User: What surface of the Acinetobacter surface-adhesin E family protein does this nanobody cover?

Target: MKAFILTIGFITSNLCYAADWKLVAESTDDVRTYLDIETLNYHSNDNSVSVWSKVNNIKEQLDSGVVTEYKTLDYYFCSSRTSTTVKGIAYDKQGNILETSDSTIGPSNIVPGSVEDTVFNYVCKNPKFGINTQMLKDDLIEES

Starting nanobody: EVQLVESGGGLVQAGGSLRLSCVASGIIVKYYKMAWYRQPPGNERDWVATIEGDDTDYADSVKGRFTVSRDNAKNTLYLQMNSLEPEDTATYYCWDKYFVIWGQGTLVTVSS

Structure prediction before any mutation:
Amino acid sequence: MKAFILTIGFITSNLCYAADWKLVAESTDDVRTYLDIETLNYHSNDNSVSVWSKVNNIKEQLDSGVVTEYKTLDYYFCSSRTSTTVKGIAYDKQGNILETSDSTIGPSNIVPGSVEDTVFNYVCKNPKFGINTQMLKDDLIEES
Amino acid sequence: EVQLVESGGGLVQAGGSLRLSCVASGIIVKYYKMAWYRQPPGNERDWVATIEGDDTDYADSVKGRFTVSRDNAKNTLYLQMNSLEPEDTATYYCWDKYFVIWGQGTLVTVSS
Repeated sequence: MKAFILTIGFITSNLCYAADWKLVAESTDDVRTYLDIETLNYHSNDNSVSVWSKVNNIKEQLDSGVVTEYKTLDYYFCSSRTSTTVKGIAYDKQGNILETSDSTIGPSNIVPGSVEDTVFNYVCKNPKFGINTQMLKDDLIEES
Repeated sequence: EVQLVESGGGLVQAGGSLRLSCVASGIIVKYYKMAWYRQPPGNERDWVATIEGDDTDYADSVKGRFTVSRDNAKNTLYLQMNSLEPEDTATYYCWDKYFVIWGQGTLVTVSS
């Protein structure tokens, strides 16, 4: 009864992934920053959270075309309050990839009051992902 | 093509000042996270300062002495370095988050 349902359902449930882009910041020039919350991944070995983010509503001319959207794979180090970016992808209006980059860069402090600070407070202080839940509970009371 | 070009390095006496420039092409510096890093001779590259929008932060070793800023009309990032110490001797690099790229660097030498 449960055993045959779990076998079939488990196989089918692993067939696809769907992004869930949540708006986390918007500039006065309508540049918008989103997180793909379906890509939030906690790394217990260094107390970090990785997540794909995107910035859109931009228009930047490259030799390869006009960029309207960037995506970055970011790591947020919850103990040290630092971050790093390990991948970047530039897209045109049609969703074609114009440029990609990979690099290892040393972490830097998260600037207080910045877009990254908003993201840090979400990903490192969200109890849903089991990341430092006691500190997150205290900070959630202060979010408003 | 996205490029970052640093300039303004040179030889300076301890206690002196320098202003570094990073001219960006192919990106708009106004809204993006950019940073300065430095690599002392024979050492790893260290974070110095970050700007994101109008917000800034600094490594403890440079707070109160260095100021990062940008000029959006010139698409240029600056690092004002005051009260320079011999320990500030390094090649200074400009960095951009979205392309994950570095400039070629500019050498700063602070003598005794």

Model: It lies across a face of strands, including the target's V55, Y70 and D74, and the stretch from S103 through E116, mostly loop. All structures and outcomes here are computed, not measured, with each effect judged by comparing predicted interfaces.

User: The first round is D55Y, where the binder's aspartate rests against target V111. What happens?

Model: The swap is predicted to be neutral, so the starting sequence remains the working design. Tyrosine also reaches target G113, but binder E52 loses a backbone hydrogen bond with target E116, perhaps offsetting that.

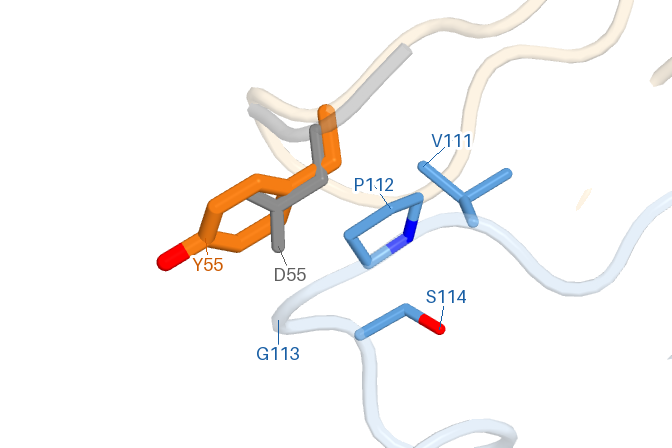
D55Y near target V111, P112, G113 and S114, with the old side chain gray, the new one orange and the target blue. These views use one predicted model apiece and draw its polar contacts as dashes; the text follows the consensus of the predictions, so the two can differ.

User: And K33L? That lysine hydrogen-bonds to target S83 and S108 and forms a salt bridge with E116.

Model: Predicted affinity decreases sharply, and K33 stays. No reliable binding position emerges, probably because leucine can supply neither the charge nor the hydrogen bonds.

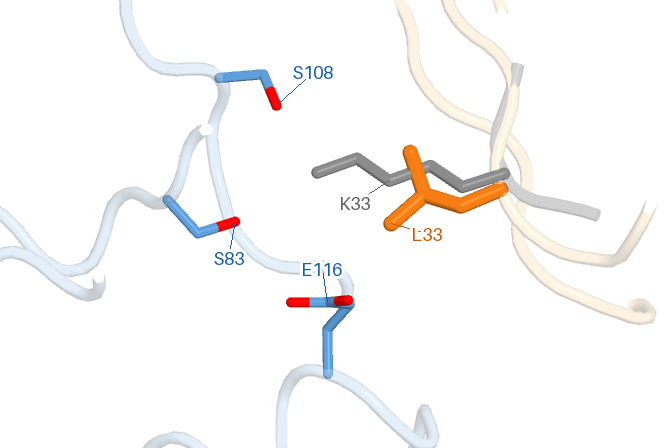
K33L beside target S83, S108 and E116.

User: What about Y31H, whose tyrosine touches target V31 and hydrogen-bonds to D29?

Model: The modelled interface improves, and H31 is kept. Histidine sits against target S27 instead, while binder I28 leaves target E60. These contacts don't readily explain the gain.

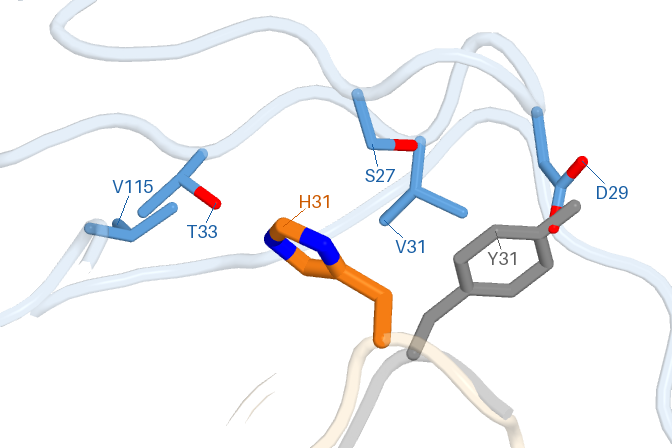
Y31H with target S27, D29 and V31.

User: H31K/Y98D changes that histidine, by target S27, and a tyrosine lying on target V55, Y70 and T72. How does it fare?

Model: By the model, it is far less likely to bind, and it is dropped. Its placement is uncertain. Putting a charge on a largely nonpolar patch may be costly, though either swap could be responsible.

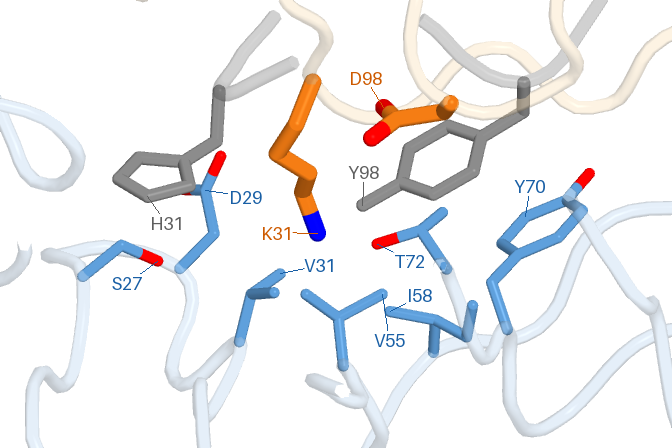
H31K/Y98D laid onto the earlier design's pose, near target S27, D29, V55 and Y70.

User: What of T50Q/Y98V, replacing the same tyrosine and a threonine that contacts target V111?

Model: The pair is predicted to be very harmful, so neither is kept. The model cannot dock it convincingly. Valine may be too short to replace the ring, and glutamine too long for its site.

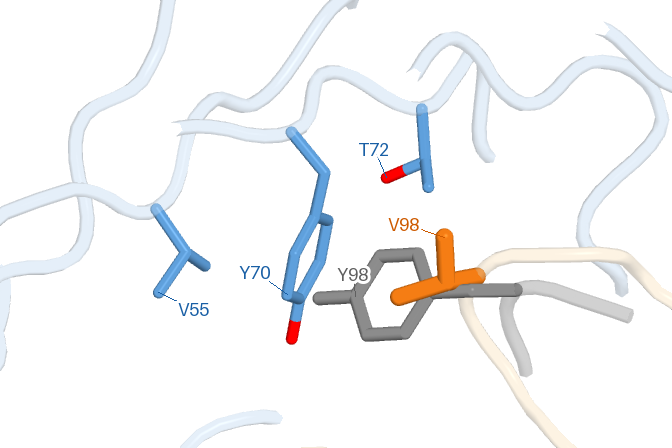
Y98V with target V55, Y70 and T72.

User: And D57L/K97R? Binder D57 hydrogen-bonds to target N109 and touches V111; binder K97 touches target T72 and T85 and pairs with D74.

Model: The modelled interface deteriorates, and both are discarded. Leucine meets target N109, V111 and P112 without the hydrogen bond. Arginine keeps the salt bridge and hydrogen-bonds to target T85, but leaves T72. Either loss might matter.

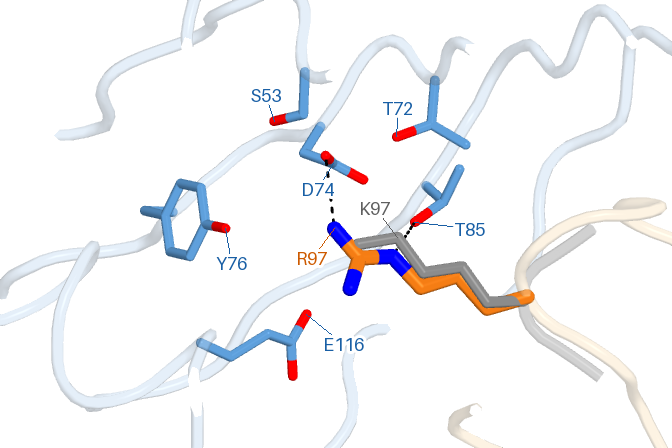
K97R among target T72, D74, T85 and E116.

User: What does T50S do to that threonine site against target V111?

Model: Predicted affinity increases, and S50 joins the working design. Serine only grazes the target. Binder K33 trades its bond to target S83 for one to the N109 backbone, and binder H31 bonds to target D29, though some packing elsewhere is lost. Removing a methyl group may let the neighbours settle better.

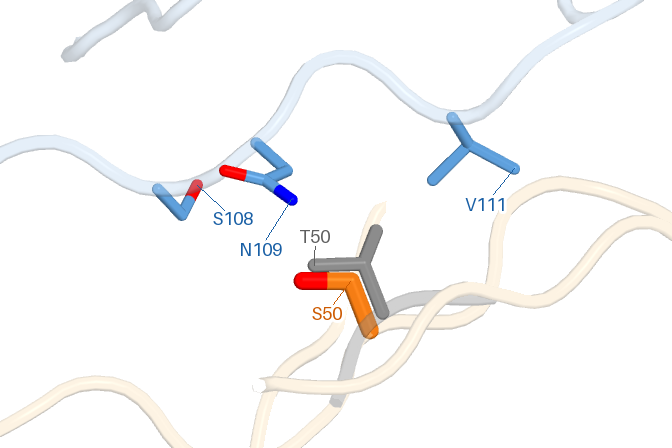
T50S beside target S108, N109 and V111.

User: How about T56I/F99I? Binder T56 skims target V111 and P112; binder F99 contacts target L62, Y70, A90 and E99, its backbone bonding to S101.

Model: This is predicted to be deleterious and is set aside. Binder I56 hardly reaches the target, I99 makes no lasting contact, and K97 loses its salt bridge to target E116. The lost hold at 99 is a plausible cause.

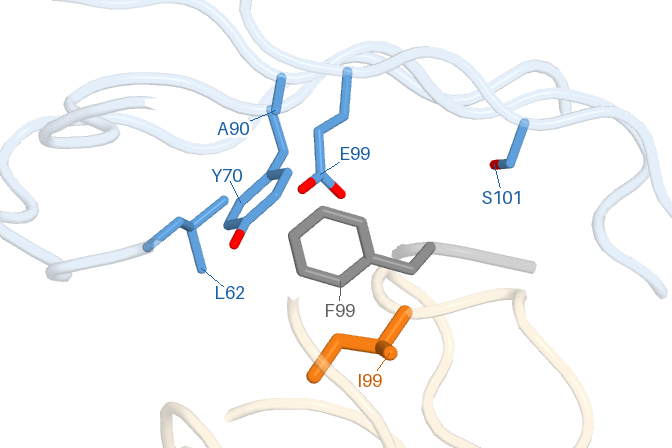
F99I with target L62, Y70, A90, E99 and S101.

User: And D55F/F99L, changing that phenylalanine and an aspartate now just brushing target V111 through S114?

Model: The model finds this more likely to bind, and both carry forward. Binder F55 lies against target G113, while binder L99 retains target Y70 and the S101 bond. Leucine, branching farther from the backbone, may fit better than isoleucine, but neither swap is tested alone.

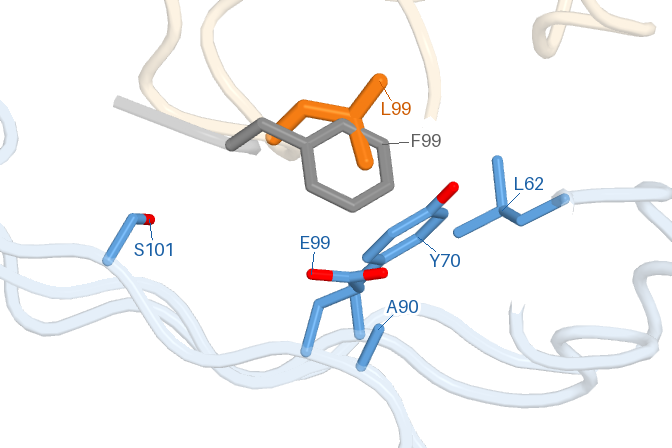
F99L with target L62, Y70, A90, E99 and S101.

User: What about K33S/S50D? The lysine bonds to target S108, N109 and E116; the serine lightly touches target S108 and V111.

Model: Predicted affinity falls steeply, so the working design stands. No dependable complex forms in the model. Removing a positive charge and adding a negative one near target E116 is probably unfavourable.

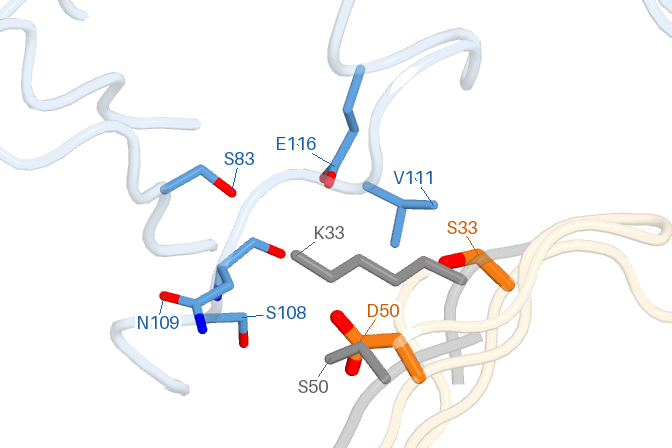
K33S/S50D near target S108, N109, V111 and E116.

User: And S50Q alone, at that same site by target S108 and V111?

Model: The modelled interface deteriorates greatly, and serine stays. Glutamine hydrogen-bonds to target S108 and the N109 backbone, but binder K33 loses its own bond there, and binder D57 loses packing with target V111 and P112. The longer side chain seems to displace its neighbours.

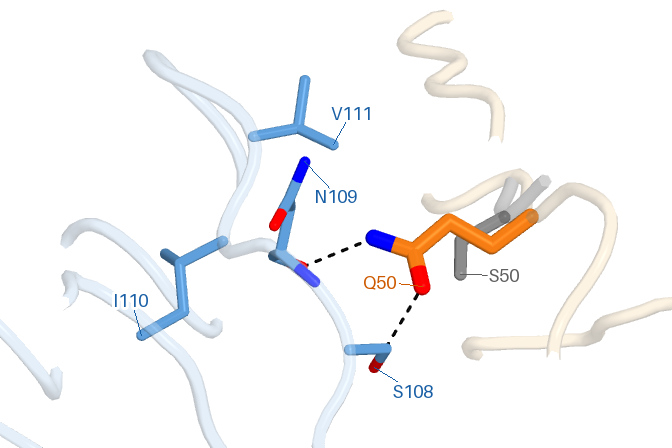
S50Q beside target S108, N109, I110 and V111.

User: What does Y58D do, given that the tyrosine scarcely meets target N109?

Model: It is predicted to be harmless, but is not adopted. Aspartate makes equally little contact, suggesting a peripheral position.

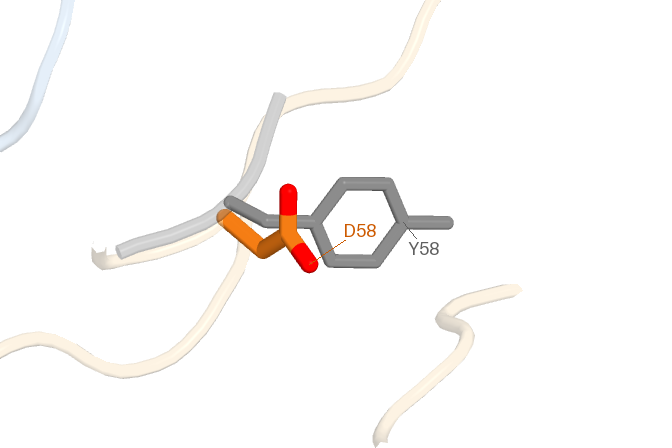
Y58D, with no target residue close enough to draw.

User: How does S50W fare, replacing the serine that grazes target S108 and V111?

Model: It is predicted to be strongly deleterious and is dropped. Tryptophan contacts target V111 and takes over binder K33's bond to the target N109 backbone, while binder E52 loses target S114. Crowding again seems likely.

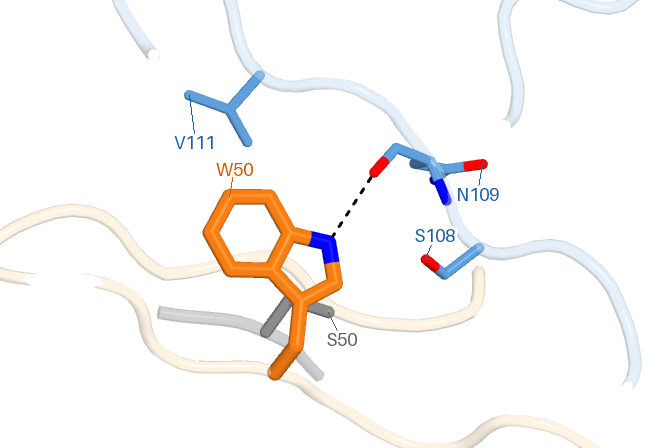
S50W beside target S108, N109 and V111.

User: And I27L, where isoleucine skims target E60 and Q61?

Model: Predicted affinity is essentially unchanged, so I27 remains. Leucine rests on target E60 and binder W95 reaches target T85, apparently adding little.

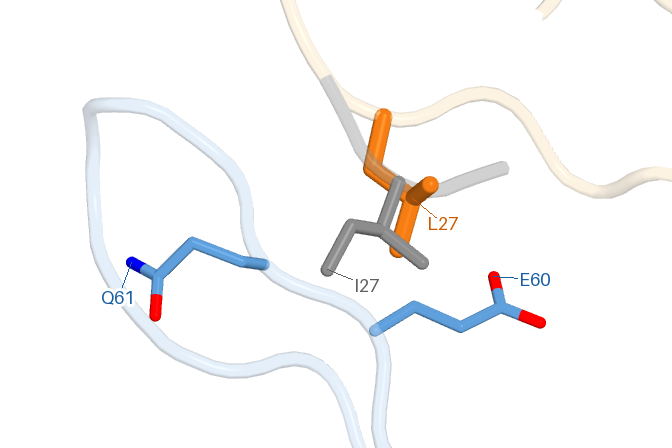
I27L near target E60 and Q61.

User: What of E52Y/K97S? The glutamate hydrogen-bonds to target S114 and the backbone of E116, close to that residue's like charge; the lysine bridges to target D74 and E116.

Model: Binding becomes much less likely, by the model, and neither is retained. The variant has no trustworthy placement. Losing the salt bridges and hydrogen bonds may outweigh any relief from repulsion.

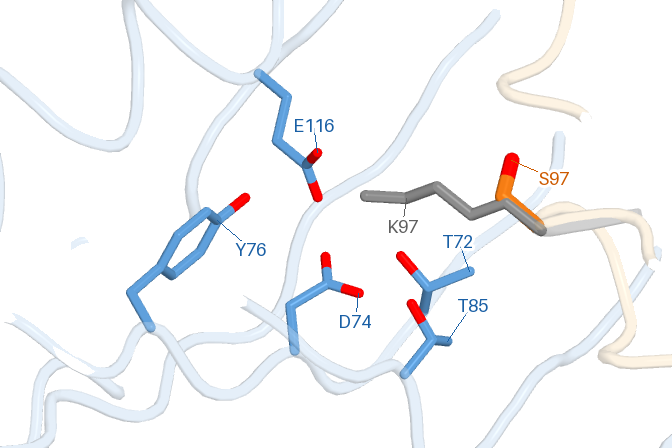
K97S laid onto the earlier design's pose, near target T72, D74, T85 and E116.

User: And Y32N/W95T, where tyrosine touches target Y70 and tryptophan touches target I105?

Model: The pair is predicted to be beneficial and is kept. Binder N32 has no stable contact, T95 still meets target I105, and binder Y37 gains a bond to the target P107 backbone. Binder K97 loses its bridge to target E116. Smaller side chains may let the target loop approach, though neither swap can be credited alone.

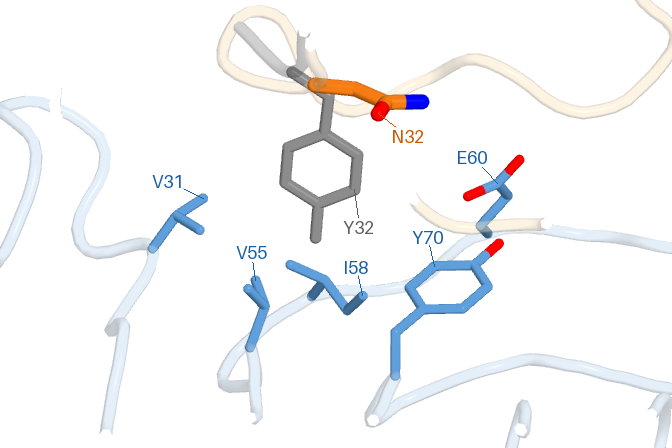
Y32N with target V55, E60 and Y70.

User: Which design comes out best overall?

Model: The one carrying Y31H/Y32N/T50S/D55F/W95T/F99L. Its modelled interface is confident and far better than the starting one.

Final nanobody: EVQLVESGGGLVQAGGSLRLSCVASGIIVKHNKMAWYRQPPGNERDWVASIEGDFTDYADSVKGRFTVSRDNAKNTLYLQMNSLEPEDTATYYCTDKYLVIWGQGTLVTVSS

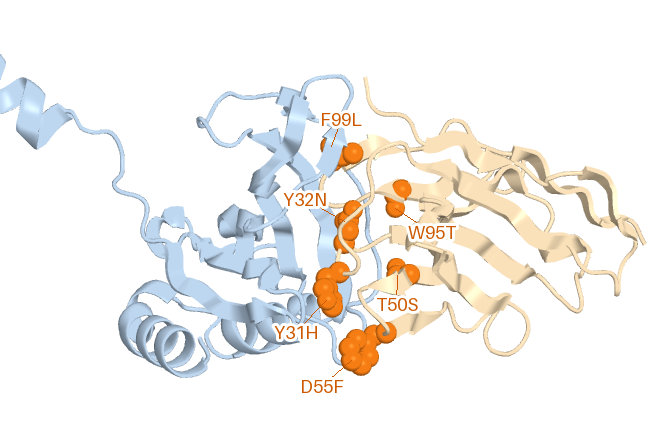
The final complex, target pale blue and binder pale orange, with changed side chains as orange spheres.

User: So what does this target want from a binder?

Model: The predictions favor lysines at binder positions 33 and 97, facing target E116 and D74, and an aromatic at 98 with leucine at 99 against target Y70. Of these, only position 33 is tested by a single swap. Along the target's loop, binder Y37, W47 and W102 supply aromatic packing, while E52 and D57 supply hydrogen bonds.

They also favor histidine at 31, a small serine at 50 and, jointly, smaller residues at 32 and 95. Avoid removing the charge at 33 or adding bulk at 50, even bulk that makes new hydrogen bonds. On the weaker evidence of paired swaps, avoid losing the ring at 98 or putting isoleucine at 99.